Student: Which surface of the target does this antibody Fv cover? The target is a manganese transport regulator from Aerococcaceae.

Target sequence: MKKSQSQEDYLKFIHEAGHGQYVSNKEIATGLNVAPPSVSEMITKLAQEGLVAYKPYSGAMLTPQGQKLAIELVRKHEIWEYFLEHKLGYTKTEVHELAELLEHATSTDLANRLAAYIQYPEG

Starting Fv: VH: QVQLVQSGAEVKKPGASVKVSCKAFGYGFTSASYHWVRQAPGQGLEWVGWILGSTGKTNYAQKFQGRVTMTRDTSISTAYMELSRLRSDDTAVYYCARRSFSRPSREIWGQGTMVTVSS VL: DIQMTQSPSSVSASVGDRVTIACRASESISNHLNWYQQRPGKAPQLLIYAASNLGSGVPSRFSGSGSGTDFTLTINSLQPEDFATYYCQQDNPRSSTFGGGTKLEIK

Predicted complex (target, then binder):
């Protein structure tokens, strides 16, 4: 099942801001710079897909399935940042924005092949 | 490997401010949160707050609201904690800790920065 | 804030002993509980995250258990390097708190 770029951005944000716990809709709206009605709509969709659990007044928390996807997105992002900086010579300020776009186009298989090819440090 | 190196010890007078830096060596600065924890001499650990490497979003312990400011500079992979209106009971070692979002088992701590507040 | 109570505050033990340290939260924190080891003069090191998962590079003689309000750190077959202070932490992104610590001393 293919997740949209917007869905992936929500999962990654909830992962990073929540530390395994609930993130309020207000925090999500502010952090992603989106309107509050859009947050409510997306959280409902993600909950229907089993990727978040919603609790009134507390917001959204990743399910184990959602957390697995978010961790993988962060891994893809890190592999791209490493490649862009250490193999292609981009600066630290340039790599984040590029990696944010590239992660959404990257399958796990592509990320694994890229990591192997560039000898990505798995430390 | 990722390593955190903090700025050197500081001696301050009451009412002053201190800014402690935490430079990350390695990779993945933006894929982590940076927590600040302090420890007064002979005492336990006290959480001060955290900052996201990616967005700079912060959360501060209620005790420090209004006195602490956390920032980061992604171009030099450095997180900062500034504490203002210092008091003698702010004397402590201040630690930064990096928590990875891709590797939950991995947490790296800086060496600590001693801040002494005395008249 | 959620209060974290550790017991005992100190324990004397010998190399080879099994030691159990308890941590109690003032309200349910599910499994959001970490354990740290701090040797004198050193930064803390993560031992256990999410109540029961070993941190990277942590020996298997360390284990964590519990959920809700009552948590336990167990050290099987103490080694000389295990004599340190141990802290639990409830891991709340808005307001995290540490227990008061348990000092493990050589007998």

Tutor: It covers a glutamate-rich surface formed by the helices and loop from Phe13 to Leu32, the helix around Glu78, and the C-terminal tail. All structures and binding outcomes here are computed predictions, and none comes from an assay. Binder residues carry H: or L: for the heavy or light chain, target residues have no prefix, and numbering is sequential along each chain. Each trial modifies the parent, the best design so far.

Student: What does H:S31F + H:R99Y do in CDR-H1 and CDR-H3?

Tutor: It is predicted to weaken binding, so the parent stays. H:Ser31 rests against Glu78, and phenylalanine also reaches His77 and Glu81, while H:99 only grazes the target either way. However, H:Tyr27 loses Pro121, and H:Thr30 loses its hydrogen bond to Glu81. The added bulk may displace CDR-H1.

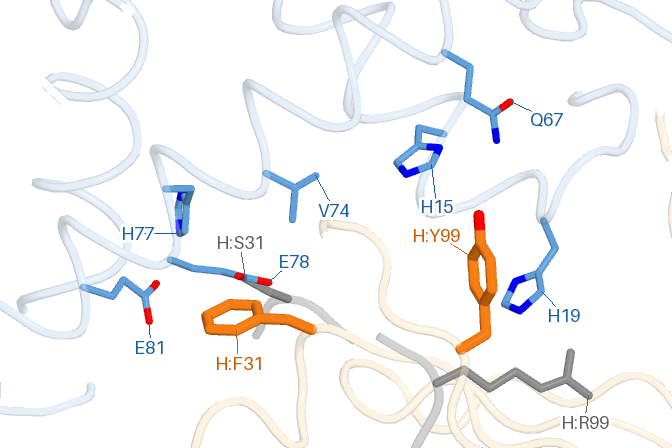
H:S31F + H:R99Y near His19, His77, Glu78 and Glu81, with old side chains gray, new ones orange and target residues blue. Dashes in these pictures mark polar contacts in a single prediction; only those that persist from model to model count as bonds in the text.

Student: And H:F101R + L:H32D, in CDR-H3 and CDR-L1?

Tutor: Predicted binding weakens greatly, and both are discarded. In the parent, H:Phe101 lies against His15, Glu16 and Val74, and L:His32 against Gly20 and Gln21. The variant has no reliable modelled placement, so contacts cannot explain the loss.

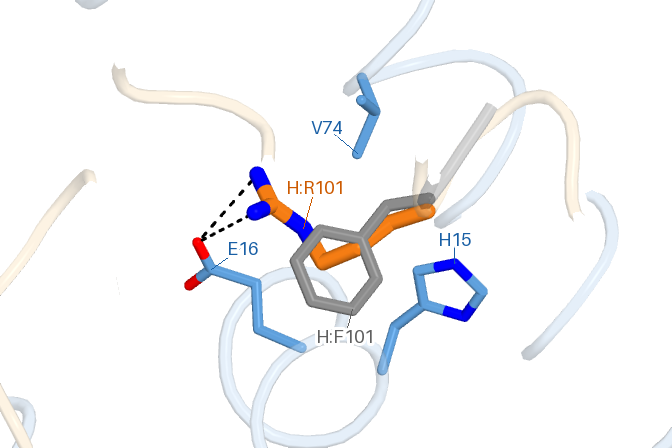
H:F101R with His15, Glu16 and Val74.

Student: How about H:R106K + L:N92S, in CDR-H3 and CDR-L3?

Tutor: This pair is predicted to strengthen binding and joins the parent. Lysine gives up arginine's hydrogen bond to the Gly123 backbone. Serine brushes His19 as well as Gln21, and neighbouring L:Asp91 gains a hydrogen bond to His19. A smaller residue may let CDR-L3 settle closer, though neither substitution is tested alone.

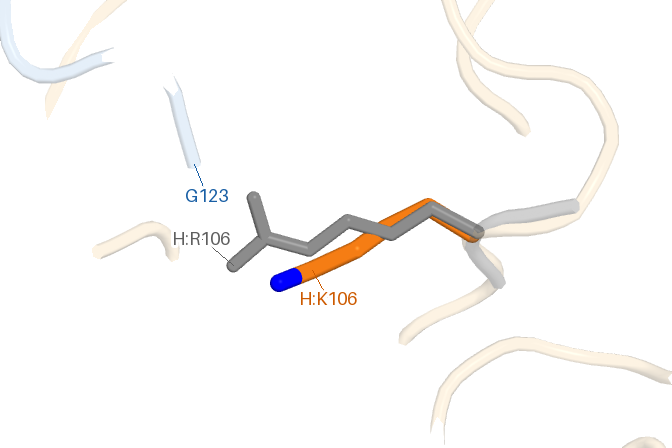
H:R106K beside Gly123.

Student: What comes of H:R103Y + L:H32Q, in CDR-H3 and CDR-L1?

Tutor: Binding is predicted to weaken sharply, so neither is kept. Tyrosine trades arginine's hydrogen bond to the Gly123 backbone for one to Glu122 and leans on Gly123, while glutamine preserves the Gln21 contact. Elsewhere, H:Arg98 gains a salt bridge to Glu78, but H:Leu52 and H:Ser54 lose Glu16, and L:Asp91 loses its bond to His19. That suggests a wider shift of the binder.

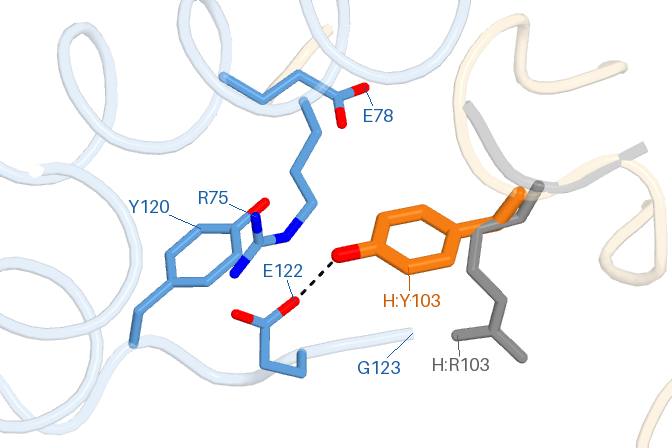
H:R103Y near Glu78, Glu122 and Gly123.

Student: What about H:R103N + L:R94G, in CDR-H3 and CDR-L3?

Tutor: The prediction is much weaker binding, and the parent stands. Asparagine lets go of Gly123, glycine removes the salt bridge to Glu27, and the L:Asp91 bond to His19 disappears again. Removing positive charge opposite an acidic surface may hurt, as may glycine's flexibility.

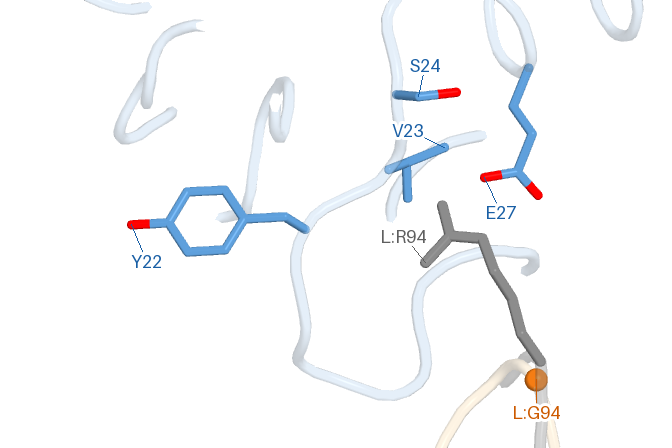
L:R94G near Tyr22 and Glu27.

Student: How does H:T55R + H:K57W fare in CDR-H2?

Tutor: It is predicted to strengthen binding, and both carry forward. Threonine has no lasting contact, whereas arginine lies against Phe13 and hydrogen bonds to the Gly31 backbone. Tryptophan forfeits lysine's salt bridge to Glu27 but covers Phe13, Ala17 and Glu27, and H:Trp50 now meets Ala17. Fuller coverage of this patch plausibly outweighs the lost charge pair.

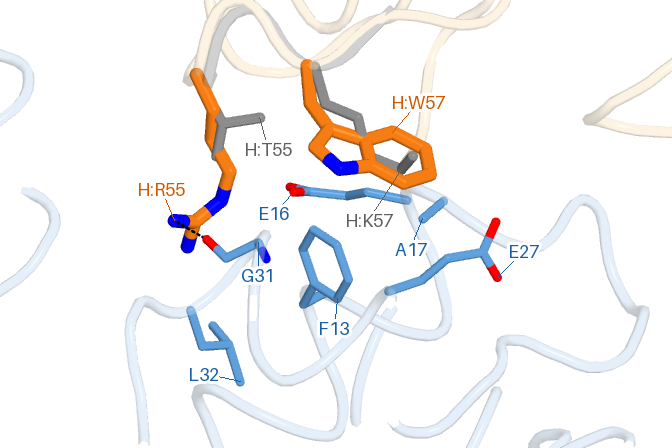
H:T55R + H:K57W with Phe13, Ala17, Glu27 and Gly31.

Student: What happens with H:W57L + L:R94Q?

Tutor: Predicted binding is essentially unchanged, so the parent remains. Leucine keeps Phe13 but loses Ala17 and Glu27. Glutamine only skims Glu27, without arginine's salt bridge or its bond to the Tyr22 backbone. Neither the tryptophan nor that salt bridge appears essential.

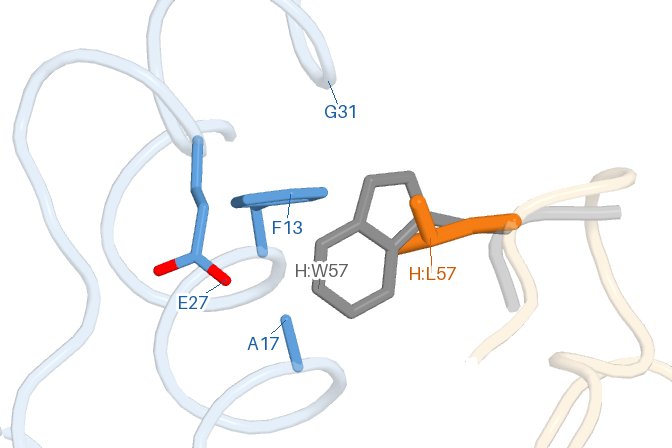
H:W57L with Phe13, Ala17 and Glu27.

Student: And H:S100N + H:K106V, both in CDR-H3?

Tutor: Together they are predicted to weaken binding and are dropped. Asparagine forms a hydrogen bond to Glu78, which serine hardly reaches. Valine loses the bond that lysine, in this parent, makes to the Gly123 backbone. A long, positive side chain may suit the acidic tail better, but either substitution could be responsible.

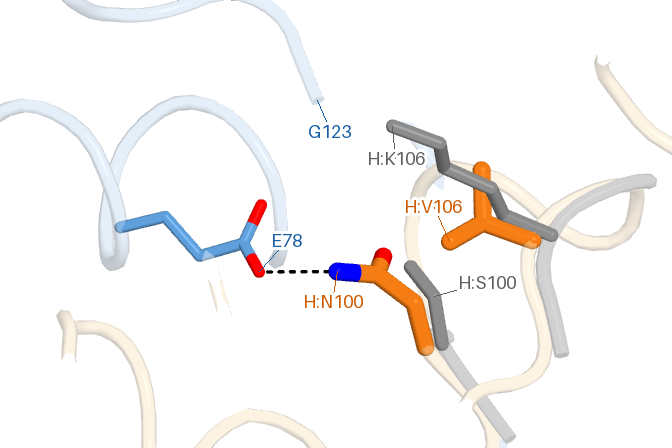
H:S100N + H:K106V with Glu78 and Gly123.

Student: What does L:S92I do by itself?

Tutor: It is predicted to weaken binding greatly, so serine stays. Neither residue has much direct contact, but with isoleucine L:Asp91 loses its hydrogen bond to His19, H:Trp50 leaves Ala17, and H:Thr30 no longer rests on His96. New contacts to His19 and Gln21 do not compensate. The branched, nonpolar side chain probably disturbs CDR-L3, consistent with serine's part in the earlier gain.

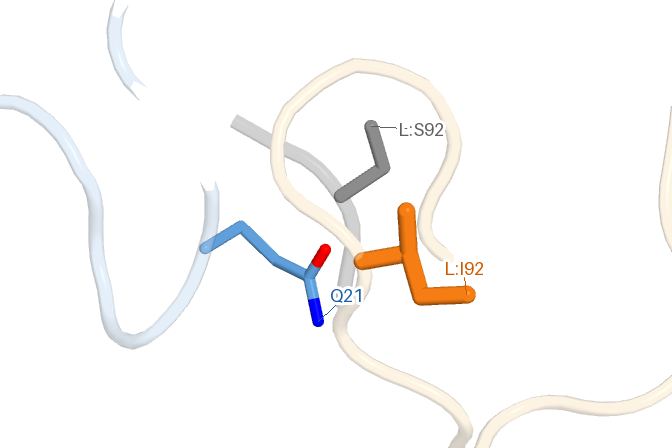
L:S92I beside Gln21.

Student: And H:F101R alone?

Tutor: Weaker binding is predicted, and phenylalanine is retained. Arginine keeps the backbone hydrogen bond to His15, still meets Glu16 and Val74, and adds bonds to His19 and the Glu16 backbone. It no longer lies against His15, however. A rigid, nonpolar ring may fit here better than a flexible, charged chain that is costly to take out of water.

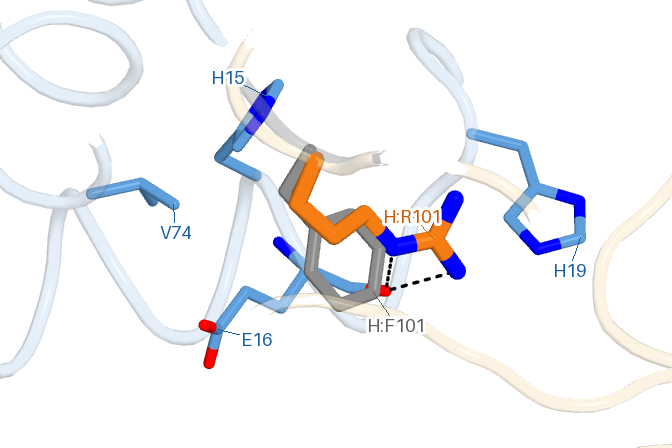
H:F101R with His15, Glu16, His19 and Val74.

Student: How does H:F101N + H:R103N compare with the parent?

Tutor: It is predicted to weaken binding and is set aside. H:Asn101 keeps the backbone bond to His15 but not the packing against it. H:Asn103 loses arginine's hydrogen bond, here to the Glu122 backbone, and L:Asp91 loses its bond to His19. Shorter side chains may leave both sites underfilled.

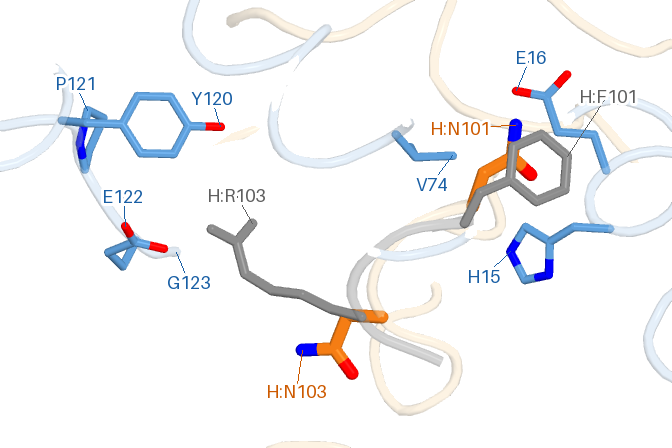
H:F101N + H:R103N with His15, Glu16, Val74 and Glu122.

Student: What is the result for H:W57N + H:R103H?

Tutor: Predicted binding holds about level, leaving the parent in place. Asparagine merely grazes Phe13 and Gly31, and histidine scarcely reaches Glu122. H:Arg55 gains a salt bridge to Glu16, which may offset those losses. So arginine at H:103 seems replaceable, at least in this combination.

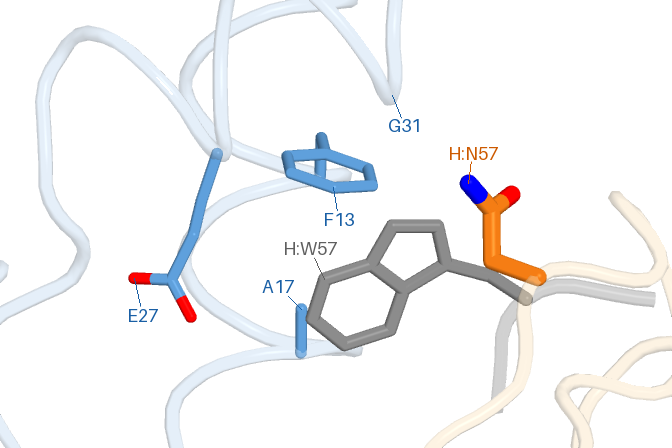
H:W57N with Phe13, Ala17, Glu27 and Gly31.

Student: What about H:W57F?

Tutor: This substitution is predicted to strengthen binding and is adopted. Phenylalanine keeps Phe13 and Glu27, gives up Ala17, and reaches Thr30 and Gly31, while H:Leu52 also meets Phe13. Since the leucine and asparagine variants roughly match tryptophan, fit against this helix probably matters more than size.

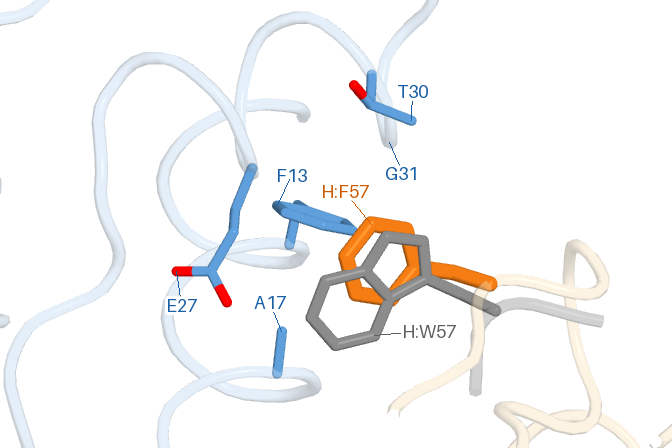
H:W57F with Phe13, Ala17, Glu27, Thr30 and Gly31.

Student: And H:Y27S + H:R99L, in CDR-H1 and CDR-H3?

Tutor: The pair is predicted to weaken binding severely and is rejected. Tyrosine nestles against Tyr82, Tyr120 and Pro121 and hydrogen bonds to the Pro121 backbone, whereas serine only brushes Tyr82 and His86. Leucine loses arginine's faint contact with His19, and H:Arg55 loses its bond to Gly31. Emptying the tyrosine's site is a likely cause, but both trials that replace H:Arg99 fare badly, so it may matter too.

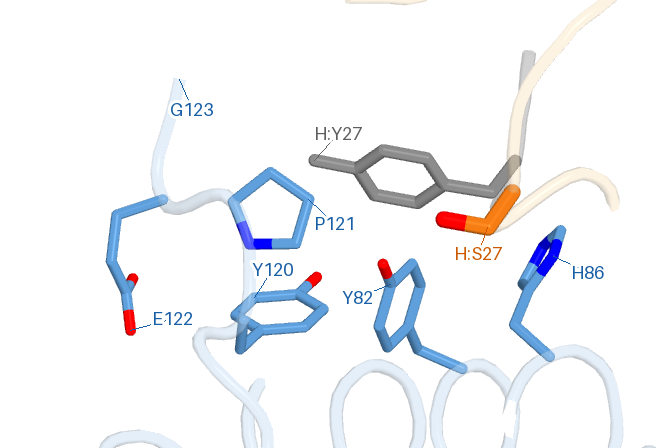
H:Y27S with Tyr82, His86, Tyr120 and Pro121.

Student: Which design is best overall?

Tutor: The one carrying H:T55R + H:K57F + H:R106K + L:N92S. It is predicted to bind far more strongly than the start, with a confidently modelled interface.

Its sequence: VH: QVQLVQSGAEVKKPGASVKVSCKAFGYGFTSASYHWVRQAPGQGLEWVGWILGSRGFTNYAQKFQGRVTMTRDTSISTAYMELSRLRSDDTAVYYCARRSFSRPSKEIWGQGTMVTVSS VL: DIQMTQSPSSVSASVGDRVTIACRASESISNHLNWYQQRPGKAPQLLIYAASNLGSGVPSRFSGSGSGTDFTLTINSLQPEDFATYYCQQDSPRSSTFGGGTKLEIK

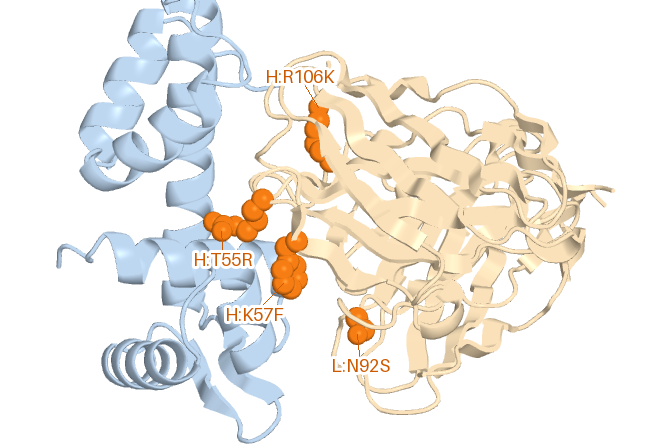
The whole final complex, with the target pale blue, the binder pale orange and side chains that differ from the start as orange spheres.

Student: So what does this target want from a binder?

Tutor: The predictions favor well-fitted rings: phenylalanine at H:57 against Phe13 and Thr30, phenylalanine at H:101 against Glu16 and Val74, and probably tyrosine at H:27 against Tyr82, Tyr120 and Pro121. They also favor a small serine at L:92, with L:Asp91 bonded to His19. On the less direct evidence of paired substitutions, long, positive side chains suit H:55 near Gly31, and H:103 and H:106 near the tail. H:Thr30 and H:Ser102, never varied, supply hydrogen bonds to Glu81 and Glu78 respectively, while L:Arg94 pairs with Glu27 but appears replaceable by glutamine.

The predictions argue against isoleucine at L:92 and arginine at H:101. More tentatively, they discourage bulk at H:31, a small residue at H:27, glycine at L:94 and replacing H:Arg99. Extra contacts at one position often fail to strengthen predicted binding when established contacts are lost in exchange.